# Nanobody substitutions against a YcfA family protein

The target is a YcfA family protein from the Parcubacteria group: MSKFLSMPKLKSVSYNEFVRKLLKAGYLPIRKSKHTIYLNTKKQITIPISHKHKNDIPKGLLNKLIKEMRISREEFYNL

The starting nanobody, numbered sequentially along its chain: EVQLVESGGGLVQAGGSLRLSCVASGIDIENDLMAWYRQPPGNERDWVATIDGDILEYADSVKGRFTVSRDNAKNTLYLQMNSLEPEDTATYYCWDYDDTIWGQGTLVTVSS

Computed backbone of the complex, before any changes:
């Protein structure tokens, strides 16, 4: 298996798993209406998540959210 | 009304232990993603531990010393804190993802 194989793959994760990674990455959850805003004060990044547990995040949205976190896919999956 | 209530905090000597409880009412916490956070005096809230079904995750600063668990029958989340150090002094909060609510906090003071 090539050591670079993981770069192009985007694998589905559930909303629960995504949120667990946000918490590990230092985001503080703050409820605003029907969204939870995940705030990282050190990076000054906010990530809004609609309250949808147990479902997988659509891959298009997952790609967007990882970009908003300002990390690589590899970094995200290692959280 | 949905409510999380933390308890079990207090004054303890360094090296001691405490068990915190977070009792939920108005919701069923079974299998919920829940977390413990702590807020040291004058600082921001920091993540401590997560439970999500059988998945348990811990901040590096507490691994091996703290254990999160859940008793579904009592609708209660626990944080067992062992080998406490003065740096663990904080107000401890529980949090529930599904209802996106915080508890009111319980103060832990660790003296040397």

All structures and outcomes here are model predictions, untested by experiment.

## Glu57 to Trp

Q: Is Glu57 to Trp likely to make the binder stickier toward the target?

A: No, it is predicted to be far less sticky than the baseline, the best design so far. Glu57, in CDR2, lies against target Arg20 and forms a salt bridge with Lys24. Trp lacks that negative charge, and the variant cannot be reliably placed on the target.

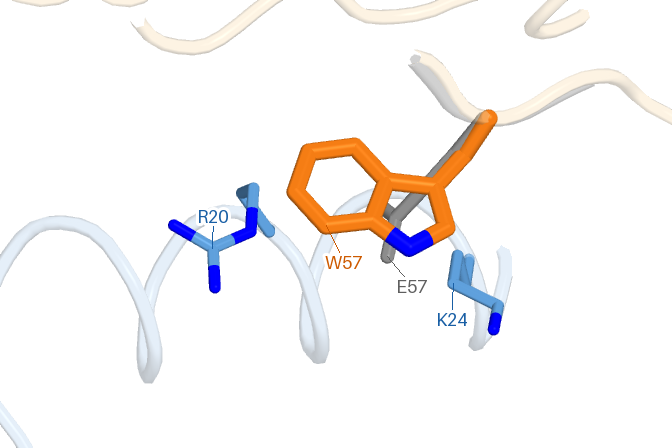
Glu57 to Trp, overlaid on the earlier pose, with the old side chain gray, the new orange, and target Arg20 and Lys24 blue. These views use one predicted model apiece and draw its polar contacts as dashes; the text goes by what most predictions agree on, which may be fewer bonds.

## Tyr97 to His and Ile101 to Val

Q: What's the binding outcome of Tyr97 to His with Ile101 to Val?

A: A predicted improvement, so both CDR3 substitutions enter the baseline. Tyr97 touches target Val19 and His53, with a backbone hydrogen bond to His51. The smaller His97 trades that bond and the His53 contact for packing against His51. Neither residue at 101 steadily touches the target, but the two effects cannot be separated.

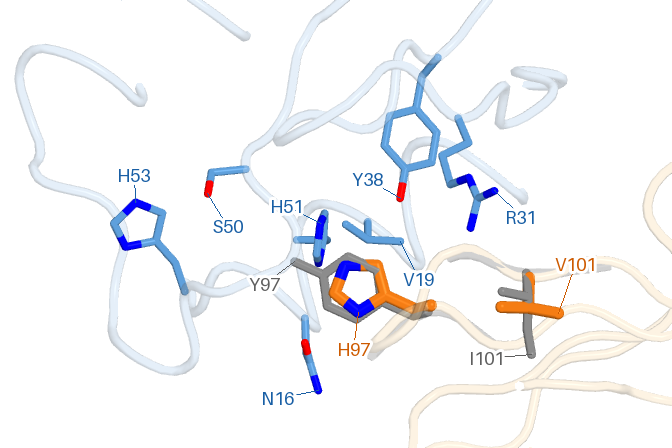
Tyr97 to His and Ile101 to Val, with target residues including Val19, His51 and His53.

## Ile55 to Gln

Q: Does Ile55 to Gln strengthen, weaken or preserve binding, at your best estimate?

A: It weakens it, by this estimate. Ile55, in CDR2, rests against target Arg20, which Gln only grazes. Binder Glu57 also loses its packing and salt bridge with Arg20. A nonpolar side chain may better support the arginine's hydrocarbon stem.

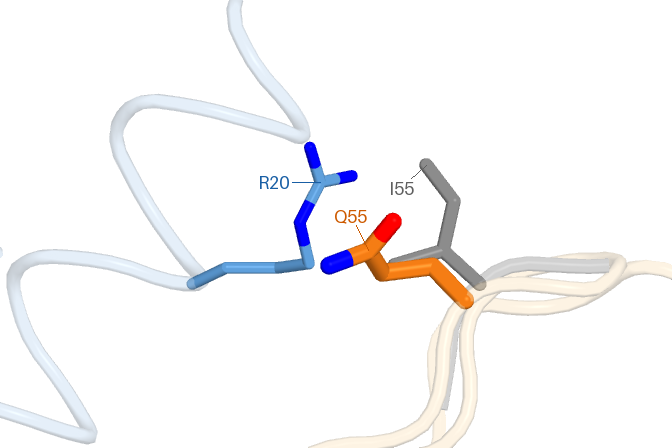
Ile55 to Gln beside target Arg20.

## Leu33 to Tyr and Ile55 to Trp

Q: With Leu33 to Tyr and Ile55 to Trp, is binding tightened or loosened?

A: Greatly loosened, the model suggests. Leu33, in CDR1, contacts target Asn16, Val19 and Arg20, and Ile55 shares Arg20. With both aromatic replacements, no dependable binding arrangement emerges. Crowding is plausible, though this variant cannot show which substitution is responsible.

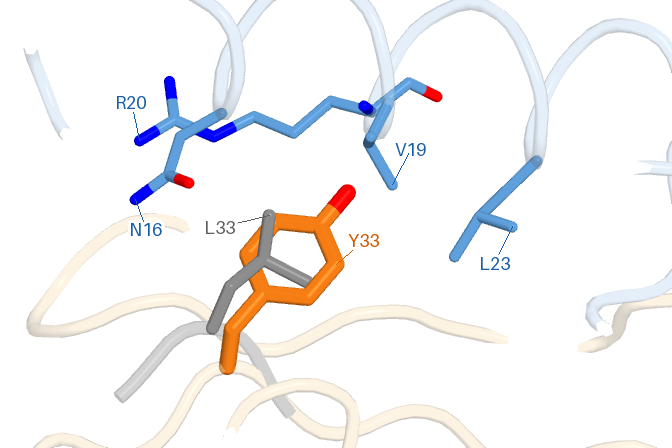
Leu33 to Tyr near target Asn16, Val19, Arg20 and Leu23.

## Ile55 to Leu

Q: Is Ile55 to Leu likely to make the binder stickier?

A: No, predicted binding is about unchanged, and the baseline keeps Ile. Leu still meets target Arg20, although binder Glu57 stops packing there. Similar size and nonpolar character appear sufficient.

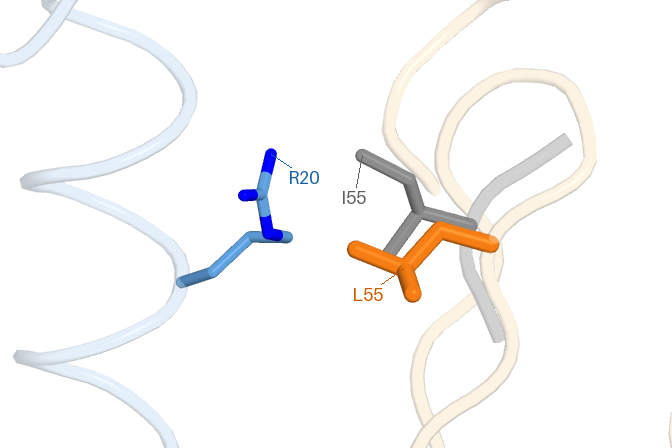
Ile55 to Leu beside target Arg20.

## Trp95 to Tyr

Q: What's the binding outcome of Trp95 to Tyr?

A: A predicted reduction. Trp95, in CDR3, lies against target Pro29 and Tyr38. Tyr retains Pro29 but swaps the Tyr38 packing for a hydrogen bond. Binder His97 gains contact with Tyr38, while Glu44 loses packing against target Thr41. The new bond apparently cannot replace Trp's broad surface.

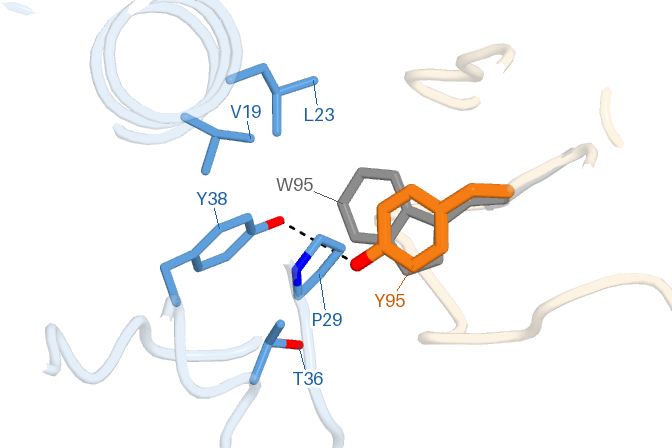
Trp95 to Tyr, with target residues including Pro29 and Tyr38.

## Trp95 to Phe

Q: What is your estimate of how Trp95 to Phe affects binding?

A: It weakens it, by this estimate. Phe keeps target Pro29 but loses Tyr38, which binder His97 now touches. Both single rings fall short, suggesting that the site favors Trp's larger double ring.

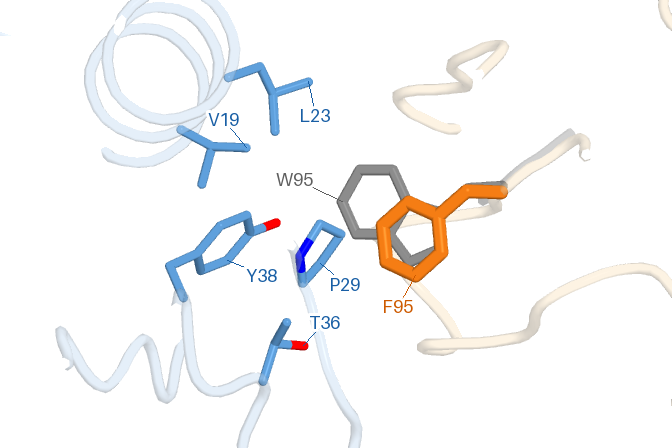
Trp95 to Phe, with target residues including Pro29 and Tyr38.

## Ala35 to Ile and Trp95 to Phe

Q: With Ala35 to Ile and Trp95 to Phe, is binding tightened or loosened?

A: Loosened in the prediction, as with Phe95 alone. In CDR1, Ile35 reaches target Leu23, which Ala only brushes, while Phe95 again cedes target Tyr38 to His97. Binder Thr100 shifts from target Arg31 and Thr36 to Lys32, and Leu33 loses target Arg20. The added nonpolar contact does not rescue this variant.

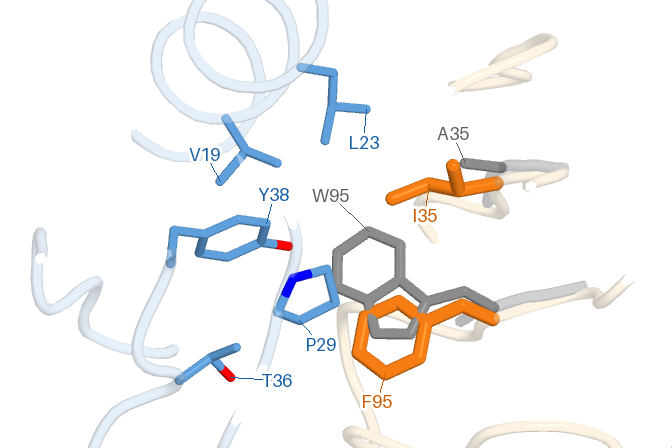
Ala35 to Ile and Trp95 to Phe, with target residues including Leu23, Pro29 and Tyr38.

## Thr50 to Val

Q: Is Thr50 to Val likely to make the binder stickier?

A: No, it is predicted to be less sticky. Replacing this CDR2 residue's hydroxyl with a methyl keeps the contact with target Arg20 and adds Leu23. However, binder Leu33 and Glu57 both stop packing against Arg20, which may outweigh the gain.

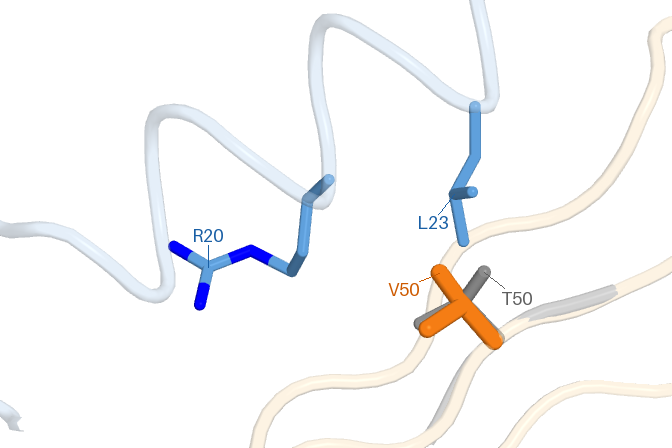
Thr50 to Val beside target Arg20 and Leu23.

## Leu33 to Tyr

Q: What's the binding outcome of Leu33 to Tyr alone?

A: A large predicted reduction. The model finds no convincing complex, so this substitution is damaging even without Trp55. Leu's place against target Asn16, Val19 and Arg20 may be too tight for a ring.

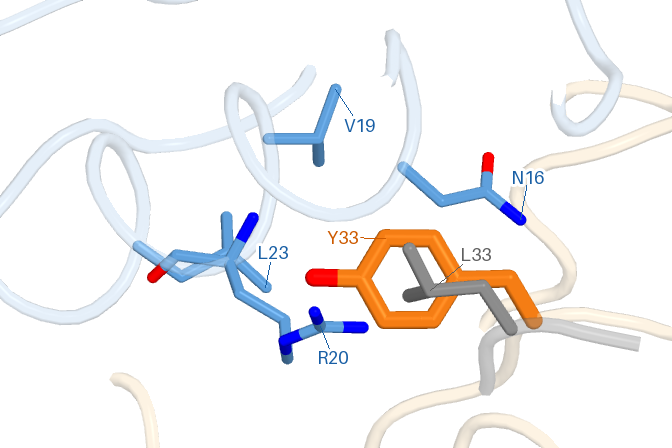
Leu33 to Tyr near target Asn16, Val19, Arg20 and Leu23.

## Asp52 to Tyr

Q: Would you estimate that Asp52 to Tyr strengthens, weakens or preserves binding?

A: It weakens it sharply, by this estimate. Asp52, in CDR2, hydrogen-bonds to target Asn16 and both touches and forms a salt bridge with Arg20. Tyr removes the charge and adds bulk, leaving the binder's placement uncertain.

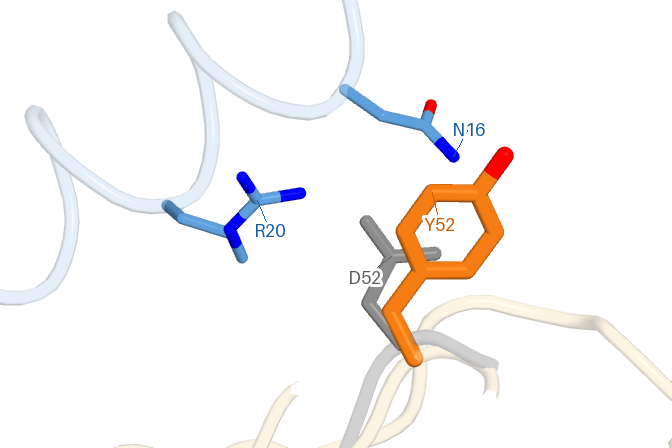
Asp52 to Tyr, overlaid on the earlier pose near target Asn16 and Arg20.

## Asp52 to Asn

Q: With Asp52 to Asn, is binding tightened or loosened?

A: Much loosened, by the look of the model. Asn loses both the hydrogen bond and the salt bridge, merely skimming target Asn16, Glu17 and Arg20. Binder Leu33 also loses target Asn16, and Thr50 loses target Arg20. Since Asn is about Asp's size, the negative charge appears to be what matters.

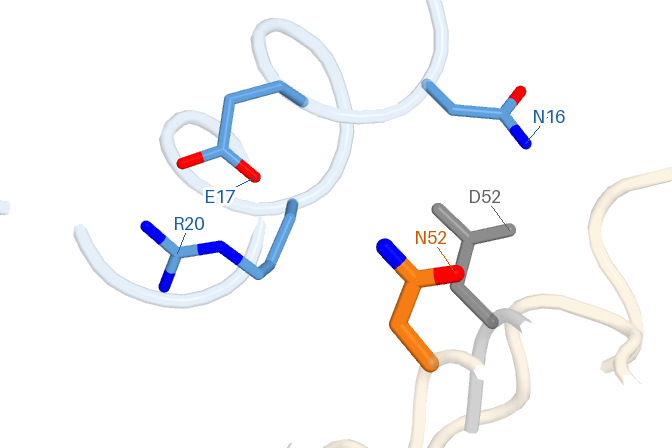
Asp52 to Asn near target Asn16, Glu17 and Arg20.

## Leu33 to Gly

Q: Is Leu33 to Gly likely to make the binder stickier?

A: No, it is predicted to be far less sticky, with no trustworthy fit. Gly offers no side chain to target Asn16, Val19 and Arg20. Together with the Tyr result, this suggests a space suited to a medium-sized nonpolar group.

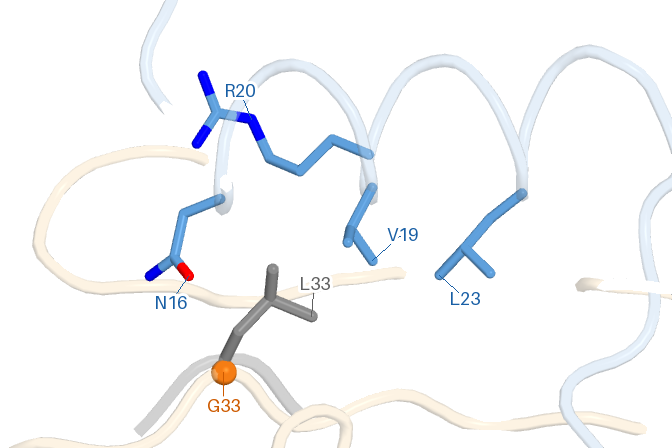
Leu33 to Gly, overlaid on the earlier pose near target Asn16, Val19, Arg20 and Leu23.

## Glu57 to Tyr

Q: What's the binding outcome of Glu57 to Tyr?

A: A large predicted reduction. In this baseline, Glu57 forms salt bridges with both target Arg20 and Lys24. Neutral Tyr can make neither, and the modelled complex becomes unreliable.

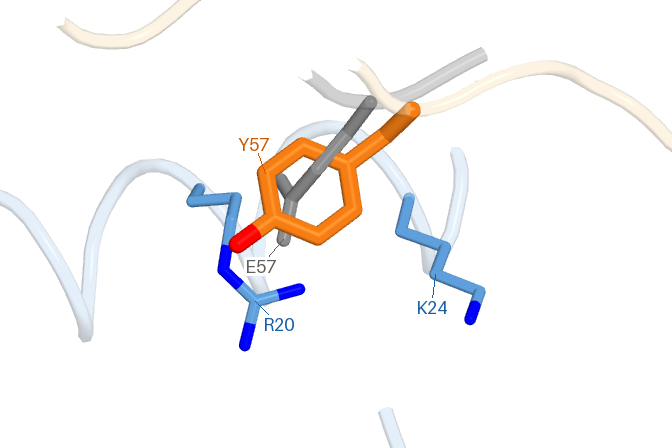
Glu57 to Tyr near target Arg20 and Lys24.

## Glu57 to Trp on the current baseline

Q: What is your estimate for Glu57 to Trp with His97 and Val101 present?

A: It weakens binding, by this estimate, though less severely than before. Trp now settles against target Arg20, Lys21, Lys24 and Leu79. Both salt bridges vanish, as does binder Asp52's hydrogen bond to target Asn16. Broader contact seems a poor exchange for complementary charge.

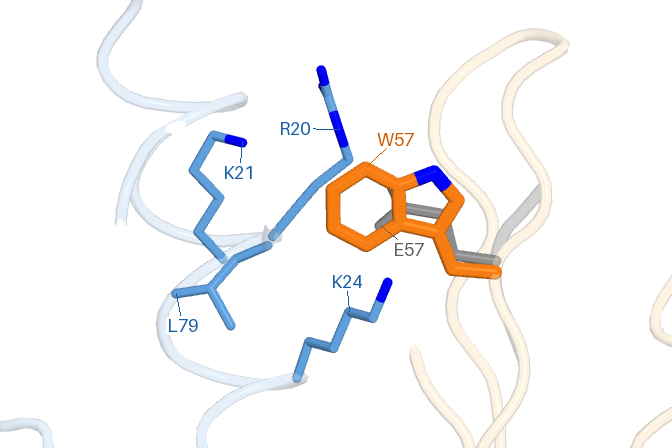
Glu57 to Trp among target Arg20, Lys21, Lys24 and Leu79.

## Asp98 to Ser

Q: With Asp98 to Ser, is binding tightened or loosened?

A: Tightened, the model indicates, and Ser98 joins the baseline. Asp98, in CDR3, forms a salt bridge with target Lys54, whereas Ser only lightly meets target His51. These contacts do not explain the gain, but they suggest that this salt bridge is dispensable.

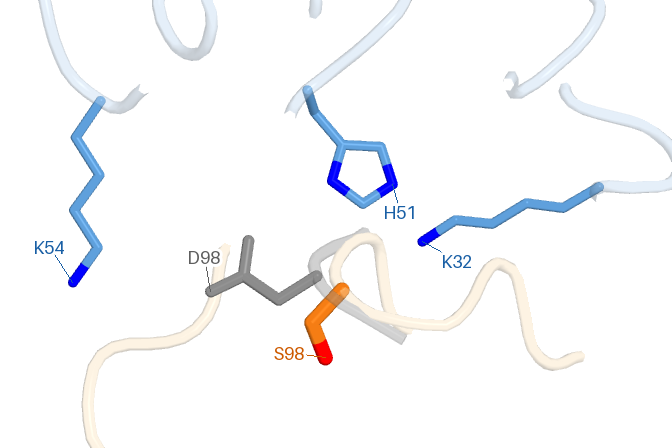
Asp98 to Ser near target Lys32, His51 and Lys54.

## Thr50 to Val and Asp52 to Leu

Q: Are Thr50 to Val and Asp52 to Leu likely to make the binder stickier?

A: No, predicted binding is far weaker, with no credible arrangement on the target. Two polar residues facing target Arg20 become nonpolar, and Leu cannot hydrogen-bond to target Asn16 through its side chain. Val50 alone costs less, so losing Asp52's charge probably adds to the damage, though Leu52 is not tested separately.

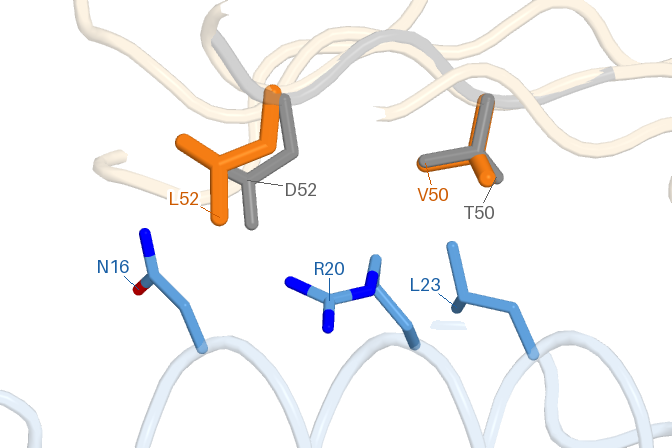
Thr50 to Val and Asp52 to Leu, overlaid on the earlier pose near target Asn16, Arg20 and Leu23.

## Thr100 to Ser

Q: What's the binding outcome of Thr100 to Ser?

A: A predicted improvement, and the baseline takes Ser100. This CDR3 position keeps its packing and hydrogen bond with target Thr36 while adding Arg31 and His51. Binder Trp95 regains target Tyr38, although Leu33 loses target Arg20. Dropping a methyl while keeping the hydroxyl may let the loop sit closer.

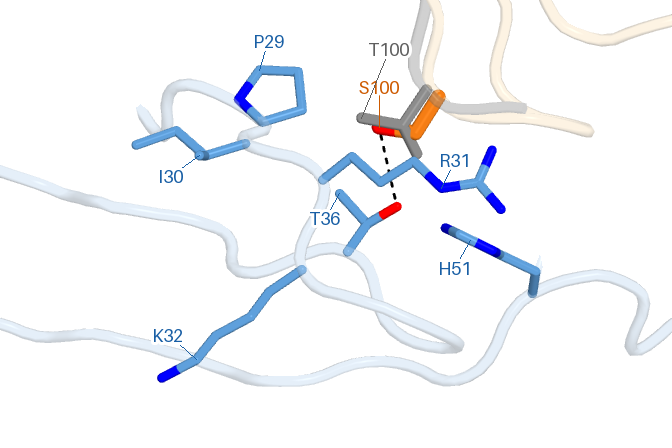
Thr100 to Ser, with target residues including Arg31, Thr36 and His51.

## The resulting design

The best design overall is: EVQLVESGGGLVQAGGSLRLSCVASGIDIENDLMAWYRQPPGNERDWVATIDGDILEYADSVKGRFTVSRDNAKNTLYLQMNSLEPEDTATYYCWDHSDSVWGQGTLVTVSS

It carries Tyr97 to His, Asp98 to Ser, Thr100 to Ser and Ile101 to Val, all in CDR3. It is predicted to bind far better than the starting nanobody, with a confidently modelled interface.

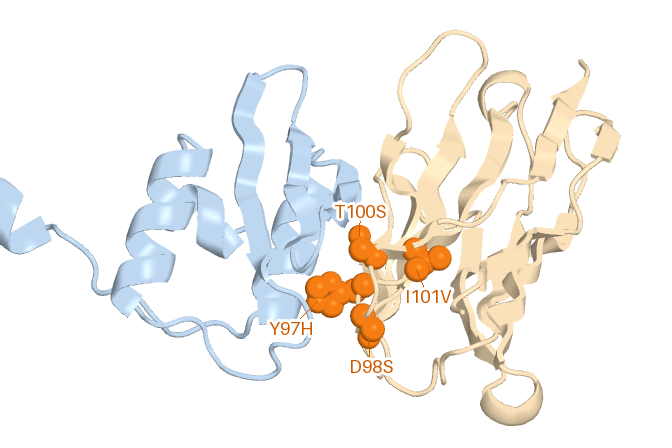
The final complex, with the target pale blue, the binder pale orange and the changed side chains as orange spheres.

## What this target wants from a binder

Against the target helix bearing Arg20 and Lys24, the predictions favor negative charges at binder Asp52 and Glu57. They also favor Thr at 50 and medium-sized nonpolar side chains nearby: Leu at 33, and Ile or Leu at 55.

Against target Pro29 and Tyr38, they favor the broad ring of Trp95. The best design also has His97 hydrogen-bonded to target Tyr38, and small hydroxyl-bearing serines at 98 and 100, the latter bonding to target Thr36.

Framework residues complete the modelled interface, though none is varied here. Binder Tyr37, Arg45 and Trp102 gather around target Leu28 and Pro29, Trp47 covers target Leu23 and Lys24, and Glu44 hydrogen-bonds to target Thr41.

The predictions argue against neutralizing Asp52 or Glu57, putting Tyr or Gly at 33, making 55 polar, or shrinking Trp95. An added contact is no guarantee of better predicted binding, especially when it disturbs the residues around target Arg20.